The target is an EAL domain-containing protein from Enterobacteriaceae.

Target sequence: MNIQYWSVPITSLNGQLLGVEIQPQIEIHGCRVIAGDVLKRQLHHEQMSVIRRKEEWFRSNGLLCAVSTPILPTETADYIKHFGLHWLDDVGRRGTTAVELLHGDYEVVRLNRRFSDELIGSVMFPVLLQNIHRCCDKVIVQVQDTNHHQLLKGCGVWAVQGMYKPIRFEHCEKLL

Starting binder, the first parent: MKFDEEVLKRLQELSKAKDDKKLEKALEKLIKEYSASSDPYDKKQARWLKFILRVVQVMAKRR

Co-folded model of the target and the binder:
Amino acid sequence: MNIQYWSVPITSLNGQLLGVEIQPQIEIHGCRVIAGDVLKRQLHHEQMSVIRRKEEWFRSNGLLCAVSTPILPTETADYIKHFGLHWLDDVGRRGTTAVELLHGDYEVVRLNRRFSDELIGSVMFPVLLQNIHRCCDKVIVQVQDTNHHQLLKGCGVWAVQGMYKPIRFEHCEKLL
Amino acid sequence: MKFDEEVLKRLQELSKAKDDKKLEKALEKLIKEYSASSDPYDKKQARWLKFILRVVQVMAKRR
């Protein structure tokens, strides 16, 4: 099994690079696929080792580098910290994530993809963001295009993901 | 939806003021109204409002 690490850009609503999320991909029969939750959890320590090789570059450019560790259905929401940051993933996923906002001082939260896709067109999205901002300033929303960027900016969304192709992590400096 | 614009303004004002008791009451009223609707989209909004209510309740207990 050949594992490659990729950089998924995290950008401001104006397109400025704010950081990357490392993404493990595997090659199967000449096809490349994103590592599933089980494999991604197994790769956690390796991912941390990979991002540490570039720690000074991220720090000197003021860029985030994130590793997302999927939670099991029986666990509380997991968090990732690197360079001293705490963040909460999958906010809005059924049954667990609202309670997790109470448990810590998260610097970054990322909305669950399906939850934000369903809610971003609702008049309730601004109300949600206003209340999340009572405990966390930096919210990431996953998007495929710029169609909602004016709304996201007006709601104080800090960053987006999903619009730019990932590049190999060893070449992440080329994103600047 | 009959109250979307006026309701949105009220919820936003209550959130800014951090008036958690009034915000909870307003959310509970909306949840009841949307849950009683036969429109599947309204029922989906009720689920989203329940999540927002839970966030507000969590923030209200934080000291």
């Amino acid at each position: 099994m050949n594992i490659q690490y990729w950089s998924v850009p995290i950008t401001s609503l104006n397109g400025q690079l704010l950081g990357v999320e490392i993404q493990p991909q595997i090659e199967i029969h000449g096809c490349r696929v994103i590592a599933g939750d089980v494999l991604k959890r197994q790769l956690h320590h390796e991912q941390m080792s990979v991002i540490r090789r570039k720690e000074e570059w991220f720090r000197s450019n003021g860029l985030l580098c994130a590793v997302s560790t999927p939670i099991l259905p029986t666990e509380t929401a997991d968090y990732i910290k690197h360079f001293g940051l705490h963040w909460l993933d999958d906010v809005g996923r059924r049954g667990t994530t609202a309670v997790e906002l109470l448990h810590g001082d998260y610097e970054v939260v990322r909305l669950n993809r399906r939850f934000s896709d369903e809610l971003i067109g609702s008049v309730m999205f601004p109300v949600l963001l206003q209340n999340i901002h009572r405990c966390c300033d930096k919210v990431i929303v996953q998007v495929q295009d710029t169609n909602h960027h004016q709304l996201l900016k007006g709601c104080g969304v800090w960053a987006v993901q999903g619009m730019y192709k990932p590049i190999r992590f060893e070449h992440c400096e080329k994103l600047l | 939806m009959k109250f979307d614009e006026e309701v949105l303004k009220r919820l936003q004002e209550l959130s800014k003021a951090k008036d958690d008791k009034k915000l909870e009451k307003a959310l509970e009223k909306l949840i009841k109204e949307y849950s009683a609707s036969s429109d599947p989209y309204d029922k989906k909004q009720a689920r989203w409002l329940k999540f927002i209510l839970r966030v507000v309740q969590v923030m209200a207990k934080r000291r």

Every structure and every outcome described here was computed, not measured: the effect of each mutation was judged from how a structure prediction model rated the interface.

Trial 1 made one mutation, L23Q. L23 sits on the binder's second helix, where it only grazed the target's N131. The L23Q change was predicted to hurt binding, so the starting design remained the parent. The model did not settle on a trustworthy position for Q23, so its new contacts can't be read. A polar side chain could in principle suit N131, which means polarity alone doesn't account for the result.

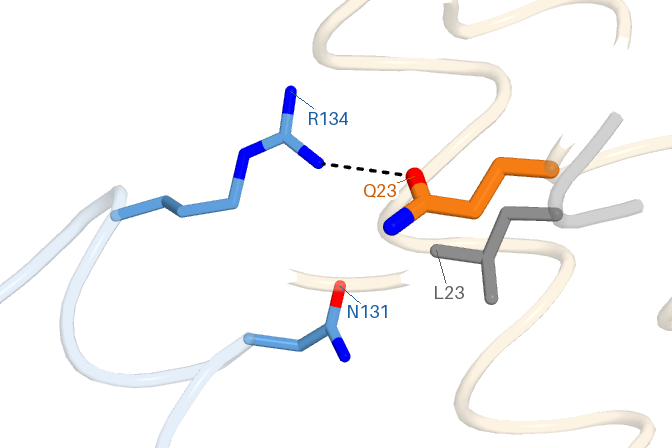
L23Q on the binder, with the old side chain in gray, the new one in orange, and the target's N131 and R134 in blue. Dashes in these pictures mark polar contacts in a single prediction; the discussion ignores those that don't recur across predictions.

Trial 2 combined V56Y + R62A, both on the binder's third helix. V56 made slight contact with the target's N131, while R62 lay against the target's L102. With V56Y + R62A, the overall complex seemed more loosely bound in the prediction, and the parent stayed in place. Neither new side chain was placed with confidence. Alanine is much shorter than arginine, so lost reach toward L102 may have contributed, but the two mutations can't be separated.

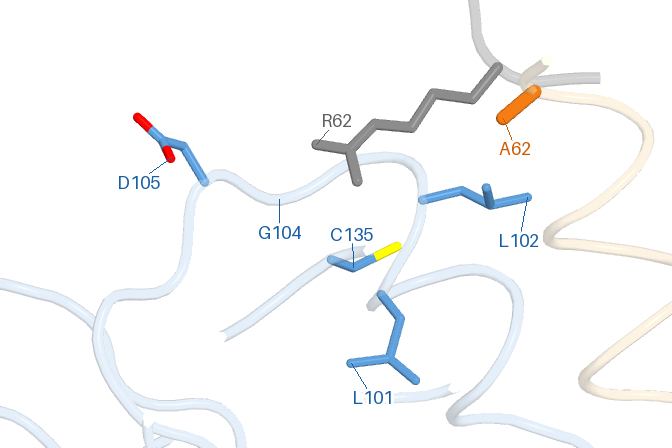
R62A on the binder, shown with the target's L101, L102, G104, D105 and C135.

Trial 3 tested L11G on the first helix. L11 rested against the target's M124, one nonpolar side chain against another. Following L11G, the binder–target complex showed unchanged binding by the model's estimate, and the parent was kept. The position of G11 was uncertain. Glycine has no side chain to replace leucine's, so the contact with M124 probably mattered little in this design.

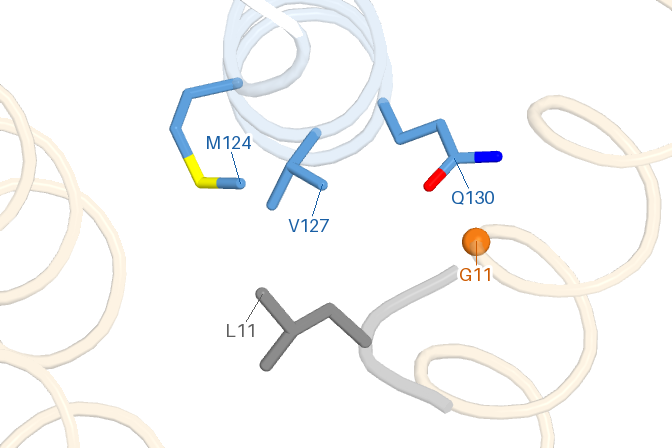
L11G on the binder, laid onto the earlier design's pose, with the target's M124, V127 and Q130.

Trial 4 paired L8Q + Q12L, also on the first helix. L8 packed against the target's V123, and Q12 against the target's Q130. The L8Q + Q12L change was predicted to help binding by a large margin, and the double mutant became the new parent. Q8 kept the contact with V123, while L12 turned from Q130 to V123. A nonpolar leucine is a natural match for valine, which may be part of the gain, though the trial doesn't show which mutation earned it.

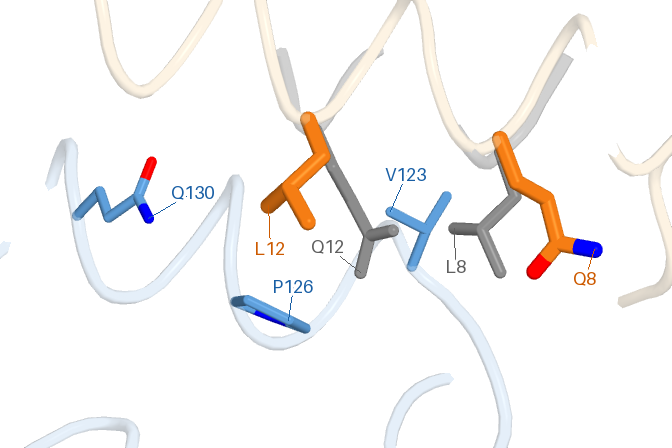
Q12L and L8Q on the binder, with the old binder laid onto the new pose and the target's V123, P126 and Q130 drawn.

Trial 5 tested V58A on the third helix, where V58 packed against the target's L102. With V58A, the overall complex seemed just as tightly bound in the model, and the parent did not change. A58 still reached L102. Elsewhere, the binder's Q8 gained a side-chain hydrogen bond to the backbone of V123, K18 packed on R134, and R62 formed a salt bridge with D105, while R54 lost its contact with A98. Alanine is smaller but still nonpolar, which probably explains why it was tolerated beside L102.

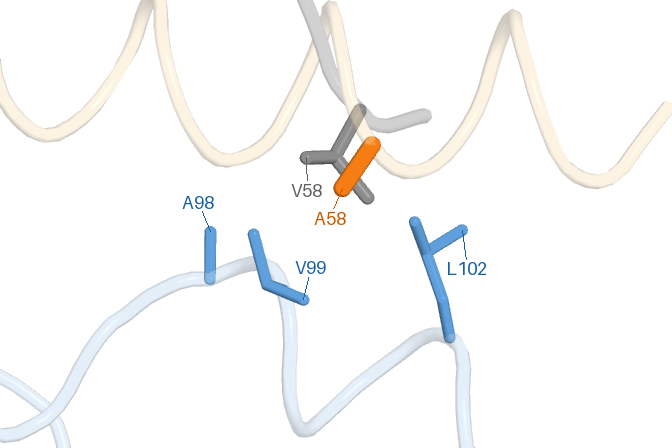
V58A on the binder, with the target's A98, V99 and L102.

Trial 6 brought together L23F + Y41R + V56A. L23 on the second helix lightly touched the target's V127 and N131. On the third helix, Y41 brushed E118 and V56 brushed N131. Following these mutations, the binder–target complex showed severely impaired binding in the prediction, and the parent held. None of the three new side chains had a dependable position. An arginine near the negatively charged E118 might have been expected to help, so the contacts leave this large loss unexplained.

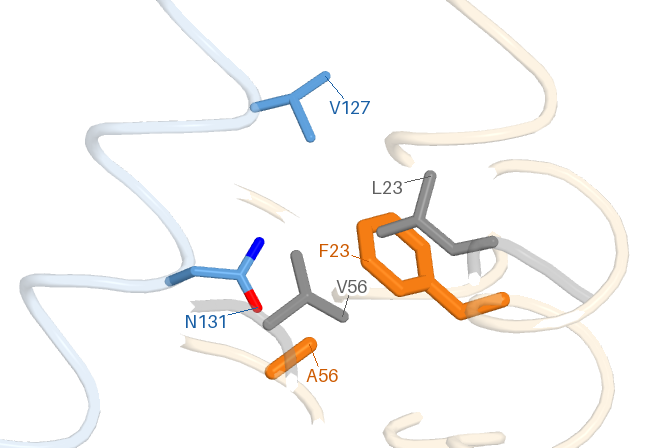
L23F and V56A on the binder, with the target's V127 and N131.

Trial 7 combined M1L + L11A + L49I. M1, in the loop at the start of the chain, packed on the target's L119 and M124. L11 packed on V123 and M124, and L49, on the third helix, on M124. The M1L + L11A + L49I change was predicted to be neutral for binding, and the parent was retained. L1 lost steady contact with the target and A11 only skimmed M124 and V127, but I49 still packed on M124. Elsewhere, L30 also reached M124, and W48 made a hydrogen bond to E118. Isoleucine is as nonpolar as leucine, so it plausibly serves M124 equally well.

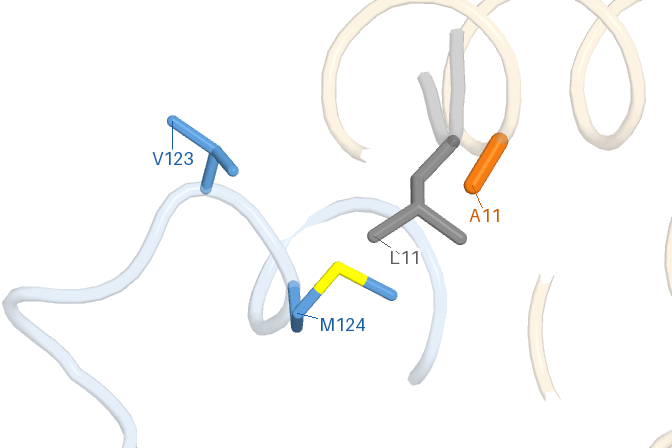
L11A on the binder, with the target's V123 and M124.

Trial 8 paired R54A + R63Q. R54, on the third helix, packed on the target's A98, while R63, at the tail of the chain, sat near the target's R134, positive beside positive. With R54A + R63Q, the overall complex seemed more tightly bound according to the model, and this version became the parent. A54 made only slight contact with A98, and Q63 with R134. Removing the like charge near R134 may have eased some repulsion, but the two mutations were not tested apart.

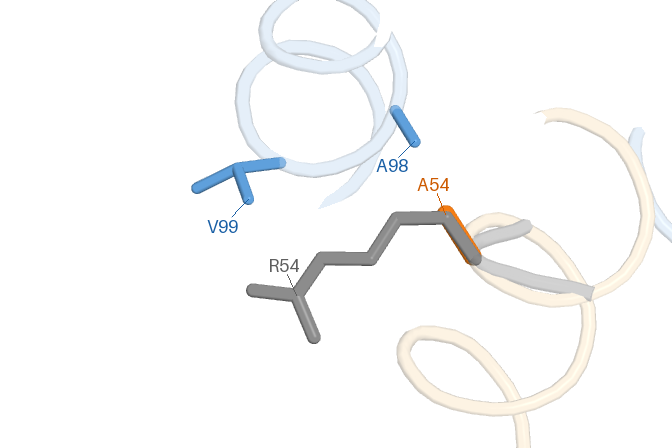
R54A on the binder, with the target's A98 and V99.

Trial 9 joined L11Y + L12S + F51Y. On the first helix, L11 just touched the target's V127 and L12 packed on P126. On the third, F51 packed on V91, G92, G95, T97, F115 and L128. Following these mutations, the binder–target complex showed badly impaired binding by prediction, and the parent stood. Y11 now packed on M124, but S12 had no steady contact. Y51 kept V91, G92 and F115 and added side-chain hydrogen bonds to the backbone of G92 and T96. The binder's F3 lost V123 and M124. Small, polar serine is a poor stand-in for leucine against P126, which may have contributed, though the trial can't assign blame.

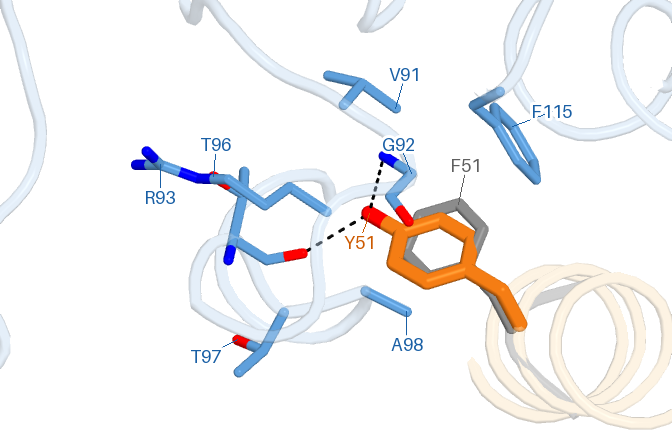
F51Y on the binder, with the target's V91, G92, R93, T96, T97, A98 and F115.

Trial 10 combined L12Y + F51I + M59E. L12 packed on the target's P126, F51 had the same broad set of contacts as before trial 9, and M59, on the third helix, packed on R134 and C135. The L12Y + F51I + M59E change was predicted to hurt binding badly, so the parent was unchanged. No new side chain was confidently placed. Isoleucine lacks phenylalanine's flat aromatic ring, a possible cost beside F115, but three mutations at once leave the cause open.

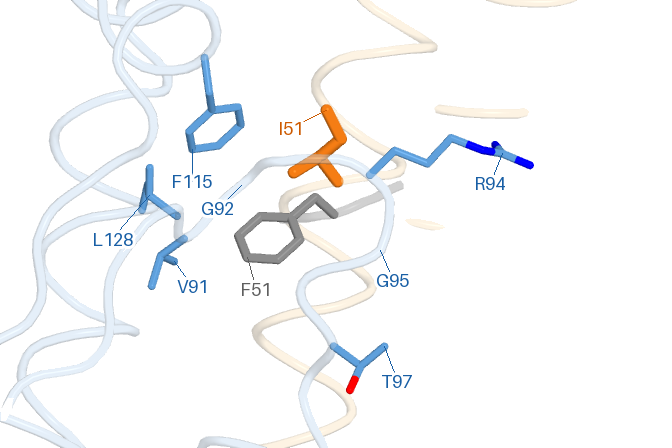
F51I on the binder, with the target's V91, G92, R94, G95, T97, F115 and L128.

Trial 11 made M1R + F3A + Y41W. F3, on the first helix, packed on the target's V123 and M124. Neither M1 nor Y41 had steady contact with the target. With M1R + F3A + Y41W, the overall complex seemed more loosely bound in the computed model, and the parent remained. A3 lost both of its predecessor's contacts, R1 found none, and W41 only brushed E118. The loss of a large aromatic side chain at position 3 is a likely contributor, though not an isolated one.

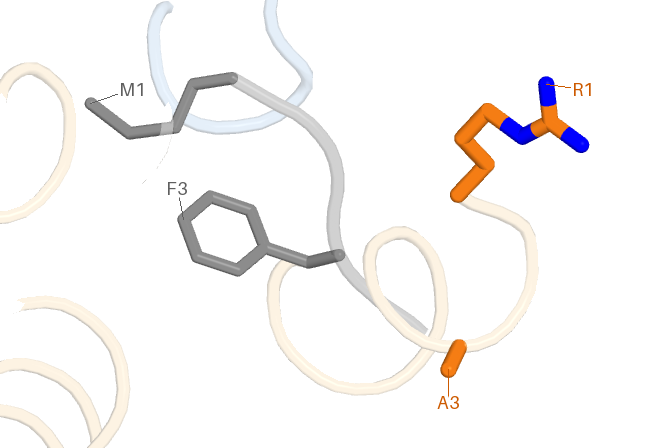
F3A and M1R on the binder, with the old binder laid onto the new pose and no target residue close enough to be drawn.

Trial 12 paired K44Y + V55I on the third helix. K44 lightly touched the target's E118, and V55 packed on A98 and N131. Following K44Y + V55I, the binder–target complex showed impaired binding in the model, and the parent was not replaced. Y44 both packed on E118 and formed a hydrogen bond with it, while I55 kept N131 but lost A98. Isoleucine's extra bulk may fit less well at position 55, but giving up lysine's positive charge near E118 could also have mattered.

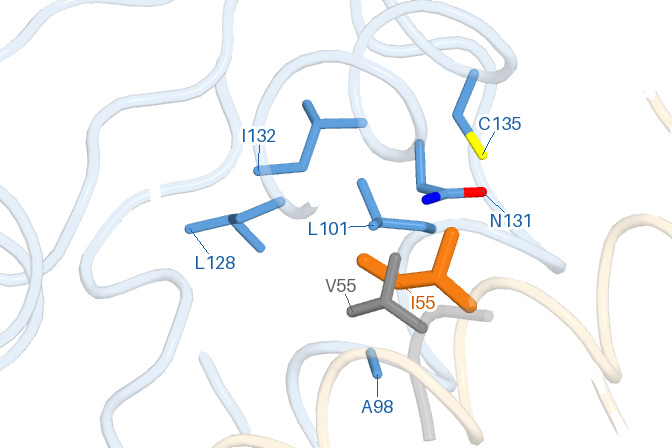
V55I on the binder, with the target's A98, L101, L128, N131, I132 and C135.

Trial 13 tested S15D on the first helix, where S15 packed on the target's Q130. The S15D change was predicted to hurt binding severely, and the parent was kept. D15 had no reliable position. As the only mutation made, it can be held responsible: a negative charge probably sits poorly where a small, uncharged side chain had been, next to a neutral glutamine.

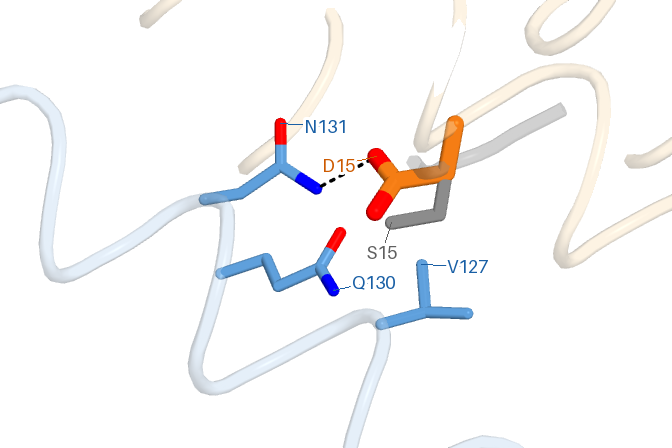
S15D on the binder, with the target's V127, Q130 and N131.

Trial 14 combined Y41P + L49Q, both on the third helix. Y41 had no steady contact with the target, while L49 packed on M124. With Y41P + L49Q, the overall complex seemed much more loosely bound in the prediction, and the parent carried on. Neither replacement was placed confidently. Polar glutamine is a weaker match than leucine for M124, but proline often disturbs helices, so the damage can't be pinned on either.

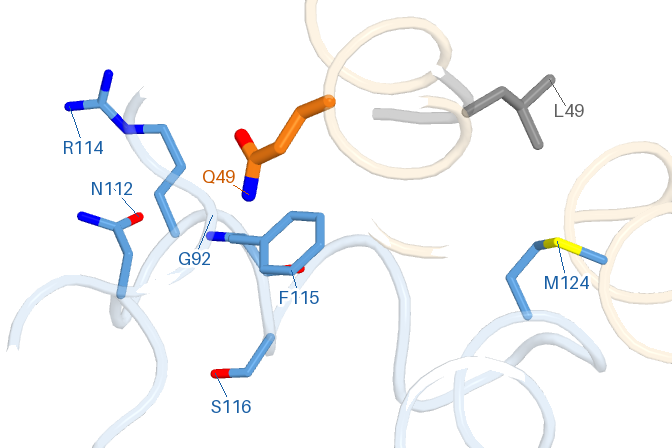
L49Q on the binder, laid onto the earlier design's pose, with the target's G92, N112, R114, F115, S116 and M124.

Trial 15 tested I52Y, again on the third helix. I52 packed on the target's M124, V127 and L128, a nonpolar group. Following I52Y, the binder–target complex showed greatly impaired binding, as modelled, and the parent survived. The location of Y52 was unclear. Tyrosine is larger than isoleucine and carries a polar hydroxyl, so it likely suits this nonpolar spot poorly.

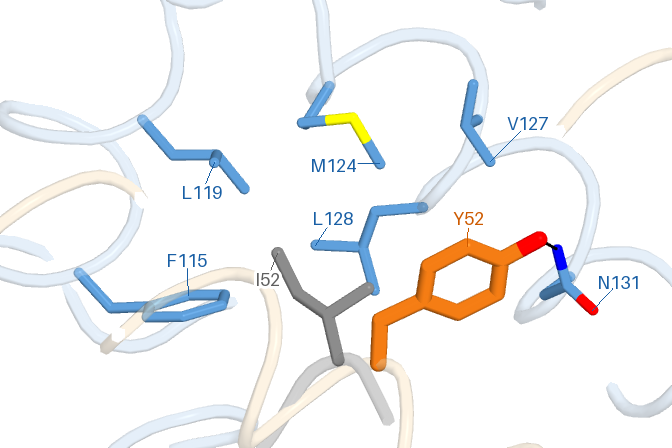
I52Y on the binder, with the target's F115, L119, M124, V127, L128 and N131.

Trial 16 paired K44I + R62V on the third helix. K44 lightly touched the target's E118, and R62 packed on L102. The K44I + R62V change was predicted to hurt binding, and the parent stayed. I44 lost steady contact with the target, whereas V62 still packed on L102. The binder's V55 and M59 both gained contact with L101, which evidently did not compensate. Losing a positive charge near E118 is one plausible cost, though R62 changed at the same time.

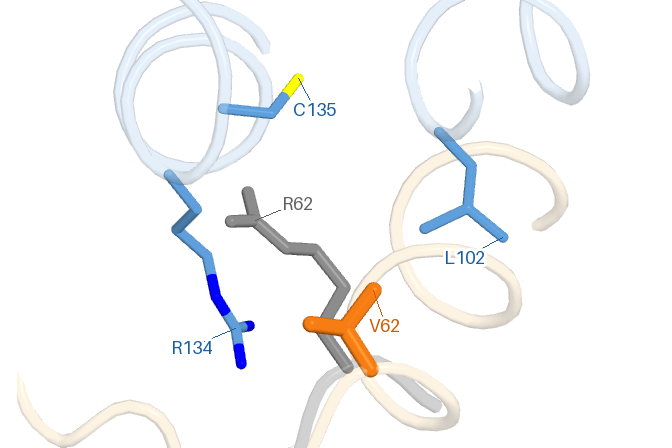
R62V on the binder, with the target's L102, R134 and C135.

Trial 17 tested M59N on the third helix, where M59 packed on the target's R134 and C135. With M59N, the overall complex seemed more tightly bound in the model, and M59N joined the parent. N59's side chain formed a hydrogen bond to the backbone of N131 and still packed on R134. Nearby, V55 gained L101 and I132, and V58 gained L101. Asparagine can hydrogen-bond where methionine's nonpolar side chain can't, which probably suits this polar edge better.

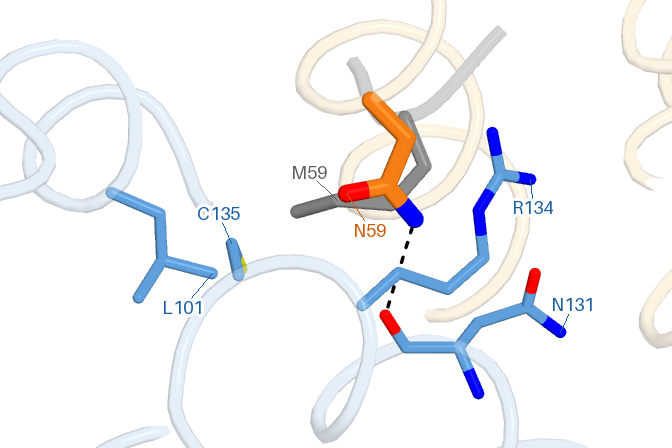
M59N on the binder, with the target's L101, N131, R134 and C135.

Trial 18 brought together V7S + L11G + R62M. On the first helix, V7 had no steady contact and L11 packed on the target's V127. On the third, R62 packed on C135. Following these mutations, the binder–target complex showed heavily impaired binding in the prediction, and the parent was left as it was. The binder shifted on the target. S7 and G11 made only slight contacts, M62 moved to H103, and S15 gained P126 and V127. F3 exchanged M124 for G121, and Q8 lost both its packing on V123 and its hydrogen bond to that residue's backbone. Those losses fit the decline, but which mutation caused the shift is unknown.

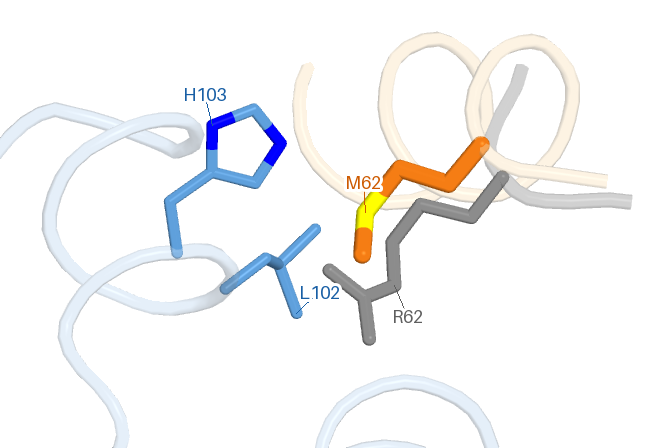
R62M on the binder, with the old binder laid onto the new pose and the target's L102 and H103 drawn.

Trial 19 combined L11G + L23Q + W48Y. L11 packed on the target's V127, L23 grazed N131, and W48, on the third helix, packed on F115, E118, L119 and M124. The L11G + L23Q + W48Y change was predicted to help binding, and the triple mutant replaced the parent. The binder again shifted. Q23 now packed on V127 and hydrogen-bonded with Q130 and N131. Y48 kept F115, E118 and L119 and added a hydrogen bond to E118. V7 reached V123, Q8 reached L151 and L12 reached G154, while F3 lost V123 and M124 and Q8 lost its hydrogen bond. The new polar pairings probably helped, but the three mutations were not separated.

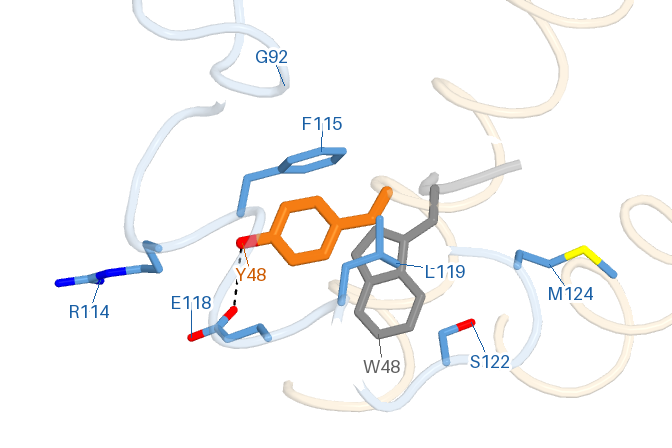
W48Y on the binder, with the target's G92, R114, F115, E118, L119, S122 and M124.

The design from trial 19 was the best overall, with a predicted interface far better than the starting one. It carries L8Q, L11G, Q12L, L23Q, W48Y, R54A, M59N and R63Q.

Final binder: MKFDEEVQKRGLELSKAKDDKKQEKALEKLIKEYSASSDPYDKKQARYLKFILAVVQVNAKRQ

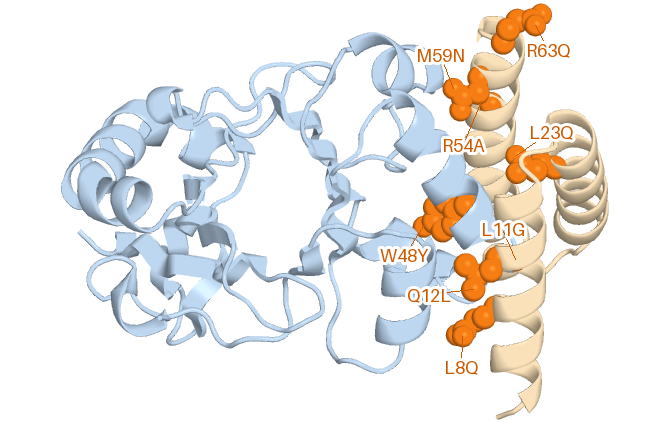
The whole final complex, with the target in pale blue, the binder in pale orange, and the side chains that differ from the start as orange spheres.

What does this target want from a binder? The predictions favor a nonpolar core on the third helix. Position 52 needs a compact nonpolar side chain against the target's L119, M124 and L128, and tyrosine there, tested alone, was very costly. Position 49 wants leucine or perhaps isoleucine against M124. Phenylalanine looks best at 51, beside V91, G92, T96 and F115, although both alternatives were tried only alongside other mutations. Position 48 suits an aromatic residue, and tyrosine can also hydrogen-bond with E118.

Around that core, the predictions favor well-placed polarity. Asparagine at 59 has the clearest support, since it helped on its own by bonding with N131. Glutamine at 23 depends on its surroundings: it hurt alone in the starting design, yet belonged to the successful last combination. Lysine at 44, near E118, and arginine at 62, near L102 and H103, seem worth keeping, because every trial that replaced either one did worse, though always with other changes. D20, never mutated, pairs with R134 in a salt bridge.

On the first helix, leucine at 12 meets P126, L151 and G154, and the trials that changed it to serine or tyrosine fared badly, again in company. Position 15 should stay small and uncharged, as aspartate alone was very damaging. Position 11 is forgiving: glycine alone was neutral. So is position 58, where alanine matched valine. The main things to avoid are a negative charge at 15, a bulky tyrosine at 52 and, more tentatively, extra positive charge near R134.